# Side-chain swaps in a nanobody against a Centruroides protein

The target is single insulin-like growth factor-binding domain protein-2 from Centruroides scorpions, or possibly one domain of it. Its site consists mostly of loops, mixing aromatic, aliphatic and acidic residues with cysteines.

Target sequence: MIQVTMMRILFFLVYSFLSLSQSKSIDEIVCSCENVSCPPSQSCSFGKTRDICNCCYICAKGPNEECGGIYNYAGTCANGLKCKPHESLKQLPGKCVDK

Starting nanobody: QVQLQESGGGLVQAGGSLRLSCAASGTIFSNLIPGWYRQAPGKEREFVAAILSSRRTDYADSVKGRFTISRDNAKNTVYLQMNSLKPEDTAVYYCAVVEYNFAYHDYALYWGQGTQVTVSS

The two are predicted to dock like this:
């Protein structure tokens, strides 16, 4: 009786912990800045911009480099450049071109 | 390397439904930005749907209200539920995923081989 009760309690506790873990990071890109170690951005040829989660500075994109795309996953062009969209699919990266 | 396997295509009459699946392997699924694209004969490939999170989905205007994208992290699978199908929906449907590396802020795009959907009048 006691051994069965302890097993049921342990199973419930384990199941609860598993459920909590599953509910935290299911279907989403995890954007949390609390434990992010930003890489040193000591030298950027074209200046800096923010990453997709807005946690760290990253290098801006230079001439003819990929940029944009859905959710801006390819990044942002440097000042003086604009992101020319992909010719047929704006969800894919474009290219940085002169303004 | 990310590997994609599409399934669920076929022939269906107008007004019918199909559910497409795209199973991904070879990476951490939560790092993926999955989407669906399609290409009809003689046309350019076009966007259908993408899912960033349960609260962030995006659809082409032509499919909004009829198609639903979803994902199942336990099965490493993204789905496209297609309802109220029209002949104009006839195309090869492609699963595509962006693998985003948050540690190095780089990315890679992967495409499936496509699955045919044919909607007869």
């Amino acid at each position: 009786m006691i051994q069965v009760t302890m097993m049921r309690i342990l199973f419930f506790l384990v199941y609860s912990f598993l459920s909590l873990s599953q509910s935290k990071s299911i279907d989403e890109i995890v954007c949390s800045c609390e434990n992010v170690s930003c890489p040193p951005s000591q030298s950027c040829s074209f200046g800096k911009t923010r990453d997709i989660c807005n946690c760290c500075y990253i290098c801006a994109k230079g001439p003819n480099e990929e940029c944009g795309g859905i959710y801006n996953y390819a990044g942002t062009c440097a000042n003086g450049l604009k992101c020319k969209p992909h010719e047929s699919l704006k969800q894919l990266p474009g290219k940085c071109v002169d303004k | 390397q990310v590997q994609l396997q599409e399934s669920g295509g076929g022939l269906v009459q107008a007004g019918g439904s199909l559910r497409l699946s795209c199973a991904a392997s070879g990476t951490i699924f939560s790092n993926l930005i999955p989407g669906w694209y399609r290409q009809a004969p003689g046309k350019e490939r076009e966007f259908v749907a993408a899912i960033l999170s349960s609260r962030r989905t995006d659809y082409a205007d032509s499919v909004k209200g009829r198609f639903t994208i979803s994902r199942d992290n336990a099965k490493n699978t993204v789905y496209l539920q297609m309802n109220s199908l029209k002949p104009e929906d006839t195309a090869v449907y492609y699963c595509a995923v962006v693998e985003y590396n948050f540690a190095y802020h780089d990315y890679a795009l992967y495409w499936g081989q496509g699955t045919q959907v044919t909607v007869s009048s």

Numbering is sequential along each chain. Initially, the binder's CDR1 and CDR2 meet target Tyr71, CDR3 spans target Ile52, Glu66 and Tyr73, and the framework covers target Leu89, Gln91 and Leu92.

All structures and effects come from comparing computed complexes, and none is measured. Each candidate carries swaps in the binder and is compared with the template, the best design so far.

## Leu52 to Tyr and Val98 to Ile

The predicted effect of these swaps on binding is strongly detrimental. In the template, Leu52 in CDR2 lies against target Ile29 and Tyr71, and Val98 in CDR3 against target Tyr73. Both replacements are larger and may crowd these contacts, but no reliable binding arrangement emerges to confirm this.

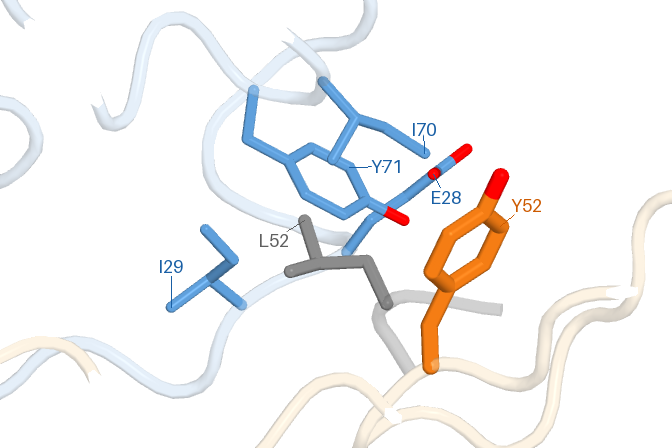
Leu52 to Tyr near target Ile29, Ile70 and Tyr71, with the old side chain gray, the new one orange and target residues blue. These views use one predicted model apiece and draw its polar contacts as dashes; the text goes by what most predictions agree on, which may be fewer bonds.

## Ala50 to Tyr and Asp58 to Trp

The modelled interface after these CDR2 swaps is plausibly much less stable, and its geometry is uncertain. Ala50 only grazes target Ile70 and Tyr71, while Asp58 hydrogen-bonds to that tyrosine. Two large rings probably overfill the space, and tryptophan cannot replace the carboxylate as an acceptor.

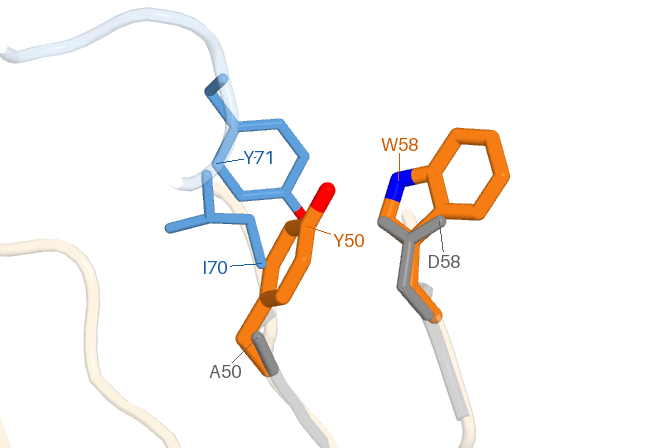
Ala50 to Tyr and Asp58 to Trp near target Ile70 and Tyr71, with the candidate laid onto the template's pose.

## Tyr100 to Val and Tyr107 to His

Following these CDR3 swaps, predicted binding is sharply reduced. Tyr100 rests on target Ile52 and Tyr73. Tyr107 hydrogen-bonds to target Glu66 and covers Tyr73, Ala74 and Pro93. The candidate cannot be placed reliably, perhaps because both smaller side chains offer less nonpolar surface.

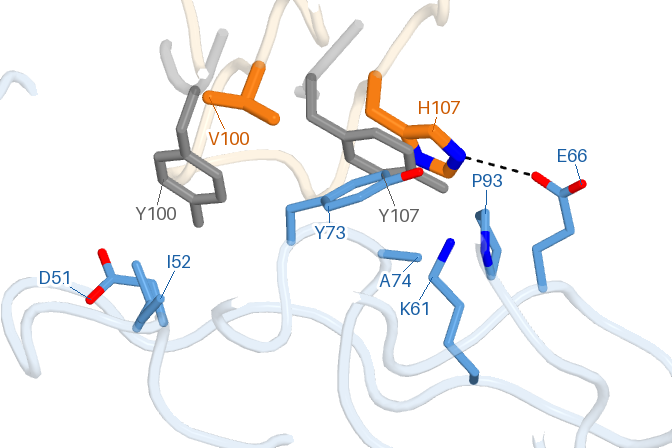
Tyr100 to Val and Tyr107 to His near target Ile52, Glu66, Tyr73 and Pro93.

## Ser53 to Asp and Tyr107 to Arg

The computed effect on binding is highly unfavorable, and no dependable complex forms. Ser53 in CDR2 brushes target Glu28, which could repel an aspartate. Arginine at binder position 107 might pair with target Glu66, but it gives up the ring that covers target Tyr73 and Ala74.

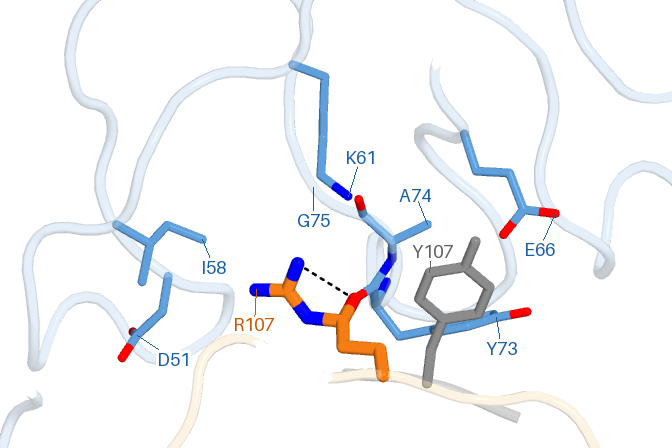
Tyr107 to Arg near target Glu66, Tyr73 and Ala74.

## Ile33 to Trp and Tyr107 to Met

The predicted interface is plausibly far less stable, with no settled orientation. Ile33 in CDR1 touches target Tyr71, where tryptophan may be too bulky. Methionine keeps binder position 107 hydrophobic but supplies neither a flat ring nor a hydrogen-bond donor for target Glu66.

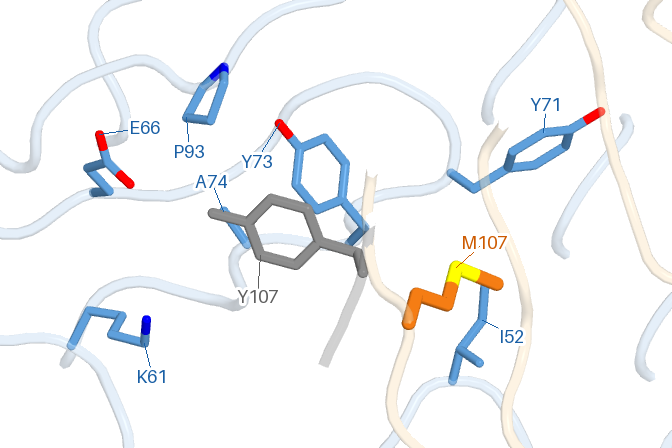
Tyr107 to Met near target Glu66, Tyr73, Ala74 and Pro93.

## Ala50 to Val and Phe102 to Leu

Following these swaps, predicted binding is reduced. Val50 presses on target Ile70, and CDR3 position 102 trades target Ile52 for Val36 while keeping Cys53. The binder shifts, and its Tyr37, Phe47 and Arg56 lose target Gln91, Ile70 and Tyr71, respectively. Binder Leu109 gains target Leu92, but binder Glu44 approaches the like-charged target Glu87. The losses and repulsion probably outweigh the gains.

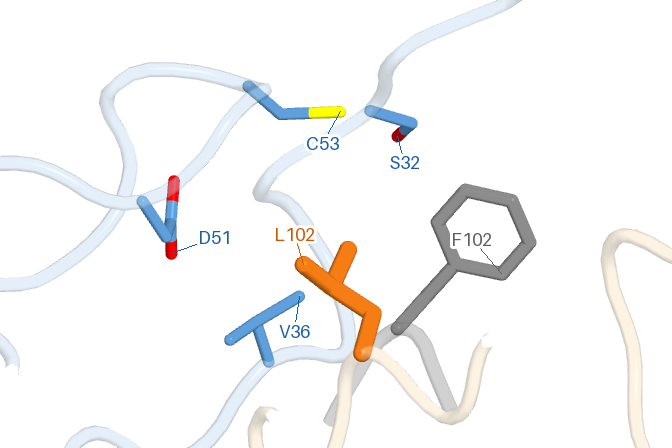
Phe102 to Leu near target Val36, Asp51 and Cys53, with the old binder laid onto the new pose.

## Ser53 to Thr and Arg56 to Met

The predicted effect of these CDR2 swaps is about neutral. Thr53 skims target Val30 instead of Glu28, and Met56 lies against target Tyr71 as arginine did. That contact may depend more on a long side chain than on charge. The starting design remains the template.

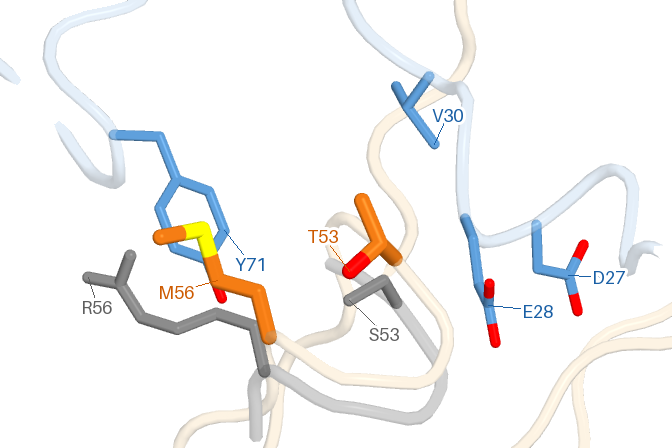
Ser53 to Thr and Arg56 to Met near target Glu28, Val30 and Tyr71.

## Leu52 to Phe and Ser54 to Glu

The modelled interface after these CDR2 swaps is plausibly more stable. As the binder shifts, Phe52 keeps target Tyr71 and exchanges Ile29 for Cys31 and Ile52, a nonpolar patch suited to a phenyl ring. Ser54 only grazed target Asp27, and Glu54 has no lasting contact. Phenylalanine is thus the likelier contributor, though it is not tested alone. This candidate becomes the template.

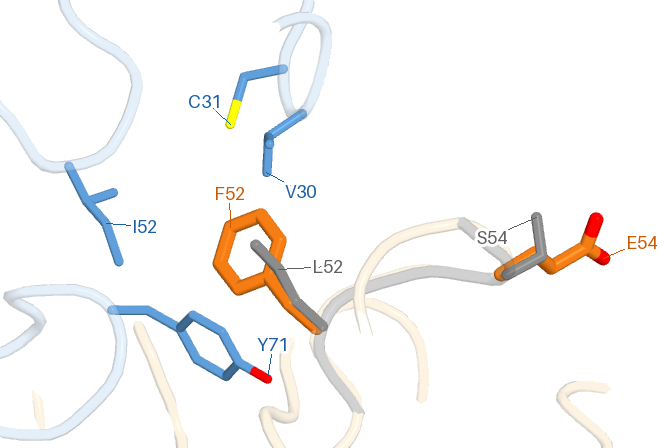
Leu52 to Phe and Ser54 to Glu near target Cys31, Ile52 and Tyr71, with the old binder laid onto the new pose.

## Phe52 to Tyr and Arg55 to Lys

Following these CDR2 swaps, predicted binding falls steeply. Tyr52 keeps target Tyr71 but loses Cys31 and Ile52, while position 55 makes no stable contact in either form. The binder moves, and its Arg56 and Tyr107 pick up target Ile29 and Pro93. Both candidates with Tyr52 fare badly, suggesting that a hydroxyl fits this patch poorly.

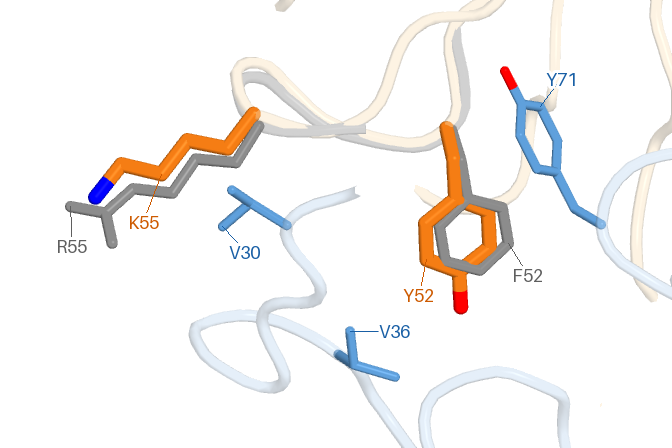
Phe52 to Tyr and Arg55 to Lys near target Val30, Val36 and Tyr71, with the old binder laid onto the new pose.

## Asn31 to Ile and His105 to Gly

The computed effect on binding is favorable, and this candidate becomes the template. In CDR1, Asn31 had no steady partner, whereas Ile31 reaches target Val30 and Cys53. In CDR3, Gly105 gives up histidine's packing against target Asp51 and Ile58.

The binder repositions, gaining hydrogen bonds from Ser53 to target Asp27 and between the Arg56 backbone and target Tyr71. Binder Asp58 meets target Ile70, while binder Arg56, Tyr100 and Phe102 lose packing against target Tyr71, Tyr73 and Ile52, respectively. The new hydrophobic contact and hydrogen bonds may explain the gain.

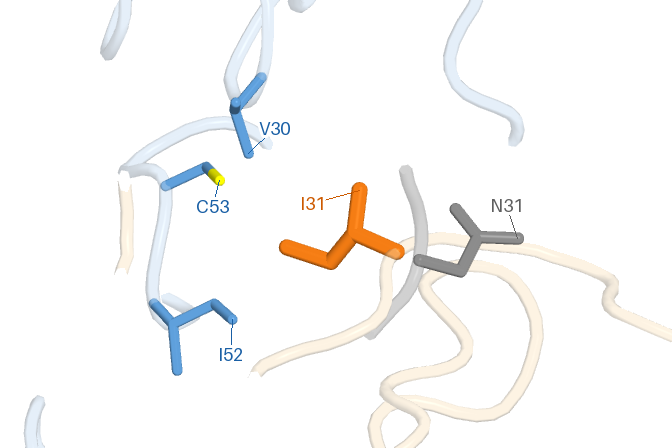
Asn31 to Ile near target Val30, Ile52 and Cys53, with the old binder laid onto the new pose.

## Val98 to Met and Tyr107 to His

The predicted interface after these CDR3 swaps is plausibly less stable. Met98 adds target Ile70 to its Tyr73 contact. His107 preserves the hydrogen bond to target Glu66 but no longer reaches Pro93. Binder Arg56 trades its backbone bond to target Tyr71 for packing, and binder Asp58 and Phe102 lose target Ile70 and Asp51. Keeping the Glu66 bond appears insufficient to offset these losses.

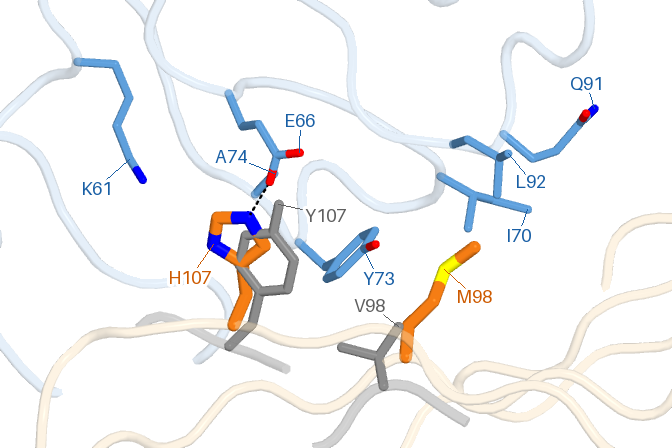
Val98 to Met and Tyr107 to His near target Glu66, Ile70, Tyr73 and Ala74.

## Phe102 to Leu and Tyr107 to Trp

Following these CDR3 swaps, predicted binding is enhanced, and both enter the template. Leu102 keeps target Val36 and Cys53 but releases Asp51 and Cys55. Trp107 covers target Glu66, Tyr73, Ala74 and Pro93 without the former hydrogen bond.

Binder Tyr100 regains target Tyr73 and hydrogen-bonds to the target's Ile52 backbone, and binder Arg56 regains packing on target Tyr71. Binder Asp58 loses target Ile70, and binder Ala103 loses a backbone bond to target Ser37. Since Leu102 also appeared in a poorer candidate, the broad indole ring may contribute more, although neither swap is isolated.

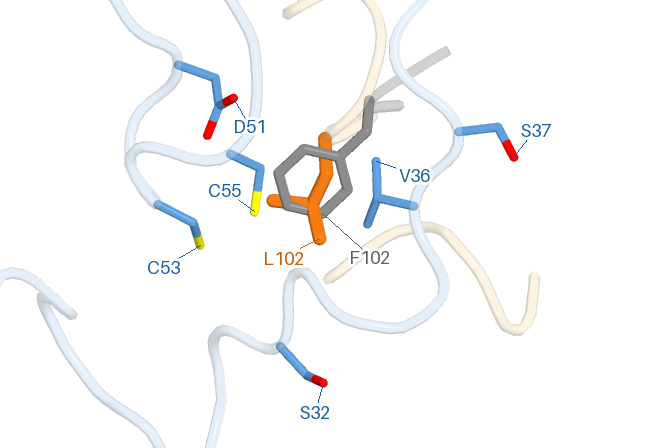
Phe102 to Leu near target Val36, Asp51, Cys53 and Cys55.

## Glu54 to Gly and Thr57 to Val

The modelled effect on binding is essentially neutral, so the template stays. Gly54 comes just within reach of target Glu28, where glutamate had no steady partner. Val57, like threonine, only brushes target Tyr71. Both CDR2 positions seem peripheral.

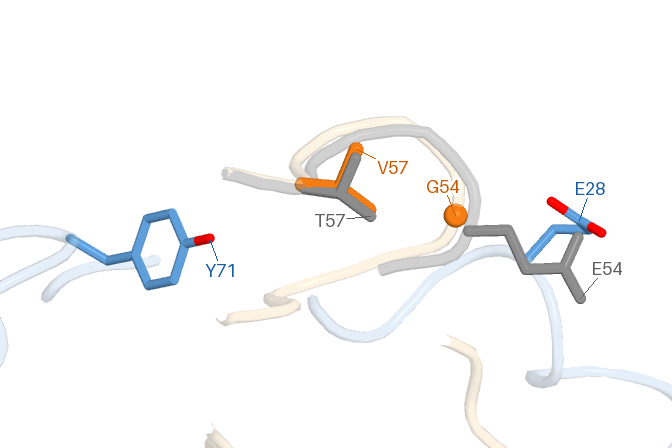
Glu54 to Gly and Thr57 to Val near target Glu28 and Tyr71, with the old binder laid onto the new pose.

## Phe52 to Leu and Val98 to Leu

The computed interface is plausibly much less stable, and the binder has no reliable placement. Leucine at position 52 removes the ring that spans target Cys31, Ile52 and Tyr71. At position 98, it adds bulk beside target Tyr73. Either change could be responsible.

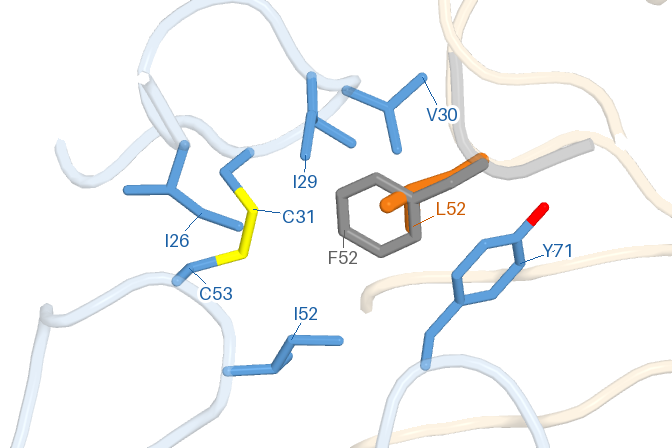
Phe52 to Leu near target Cys31, Ile52 and Tyr71.

## Phe52 to Leu and Tyr100 to Trp

Following these swaps, predicted binding is greatly reduced. Leu52 touches target Val30 and Tyr71 but loses Cys31 and Ile52. Trp100 keeps target Asp51 and Ile52, yet loses Tyr73 and the bond to the Ile52 backbone. Binder Ile31 and Tyr104 also leave target Val30 and Pro39. Tyrosine's particular shape and hydroxyl may matter more than size at position 100.

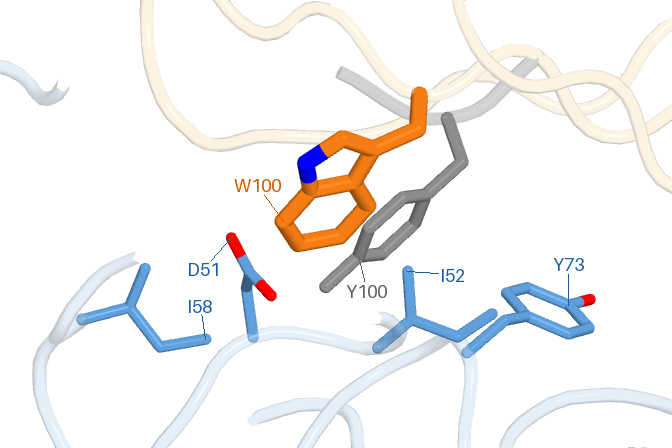
Tyr100 to Trp near target Asp51, Ile52, Ile58 and Tyr73.

## Val98 to Leu and Leu102 to His

The predicted effect of these CDR3 swaps is severely detrimental, leaving the complex ill-defined. Leu98 may crowd target Tyr73, while histidine brings a polar ring to the position facing the largely nonpolar target Val36 and Cys53.

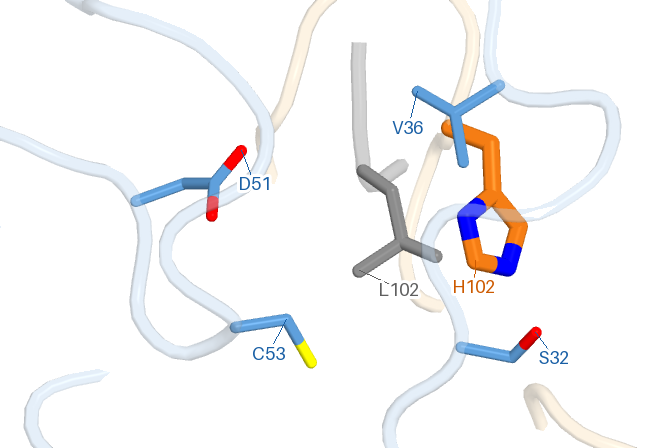
Leu102 to His near target Val36, Asp51 and Cys53.

## Val98 to Glu and Leu109 to Ile

The modelled interface after these CDR3 swaps is plausibly far less stable, with no trustworthy geometry. Leu109 makes only glancing contact with target Tyr73 and Leu92, and isoleucine is chemically similar. The likelier cause is Glu98, which puts a charge where valine met the ring of target Tyr73.

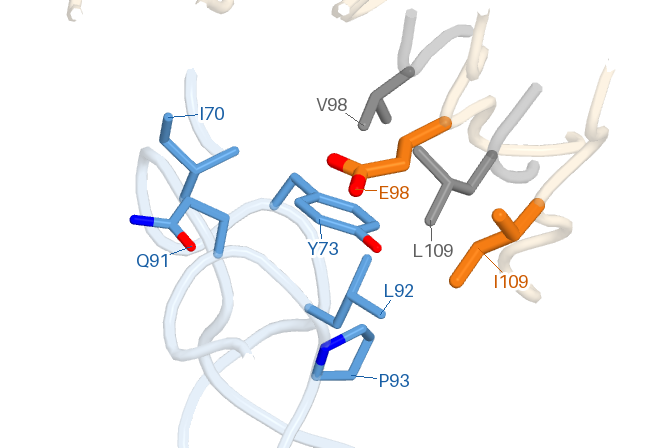
Val98 to Glu and Leu109 to Ile near target Ile70, Tyr73 and Leu92.

## Ile33 to Tyr and Leu102 to Pro

Following these swaps, predicted binding is reduced. Tyr33 adds target Ile52 and Tyr73 to its Tyr71 contact, while Pro102 keeps target Val36 and trades Cys53 for Asp51 and Cys55. Binder Tyr100 and Tyr104 gain target Cys53 and Gln42. However, binder Phe52 loses target Ile52, Tyr100 loses target Tyr73, and Ala50 loses its backbone bond to target Tyr71. The new ring may displace its neighbors from their partners.

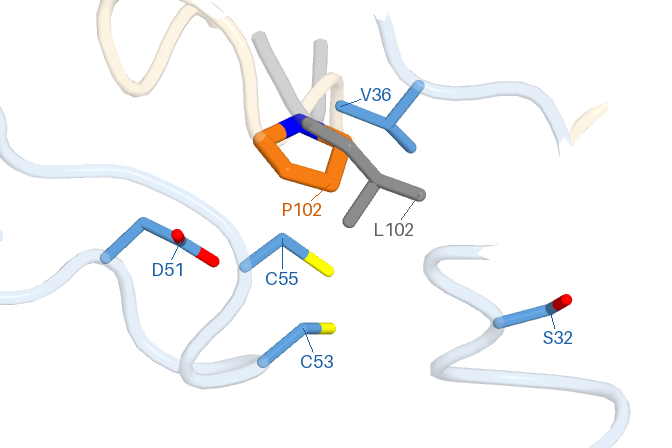
Leu102 to Pro near target Val36, Asp51, Cys53 and Cys55.

## The final design and what the target favors

The best design combines Asn31 to Ile, Leu52 to Phe, Ser54 to Glu, Phe102 to Leu, His105 to Gly and Tyr107 to Trp. Its interface is confidently modelled, and it is predicted to bind far better than the starting nanobody.

Final sequence: QVQLQESGGGLVQAGGSLRLSCAASGTIFSILIPGWYRQAPGKEREFVAAIFSERRTDYADSVKGRFTISRDNAKNTVYLQMNSLKPEDTAVYYCAVVEYNLAYGDWALYWGQGTQVTVSS

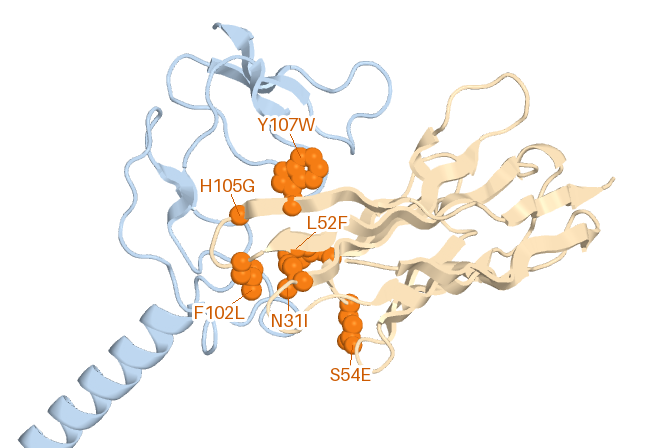
The whole final complex, with the target pale blue, the binder pale orange and side chains that differ from the start as orange spheres.

Because all swaps come in pairs, preferences at single positions are inferences. The predictions favor three aromatic anchors on the binder: Phe52 against target Cys31, Ile52 and Tyr71; Tyr100 against target Ile52 and Tyr73; and Trp107 across target Glu66, Tyr73, Ala74 and Pro93.

Around these, they favor nonpolar side chains at binder positions 31, 33 and 102, with small Ala50 and Val98 beside the target's two tyrosines. Binder Ser53 and Asp58 supply hydrogen bonds to target Asp27 and Tyr71. The unchanged framework residues Tyr37, Phe47 and Trp111 cover target Ile70, Leu89, Gln91 and Leu92. Binder positions 54 and 57 appear tolerant.

The predictions disfavor extra bulk at binder positions 33, 50 and 98, a charge at 98, tyrosine at 52, replacement of Tyr100, and a smaller or nonaromatic side chain at 107.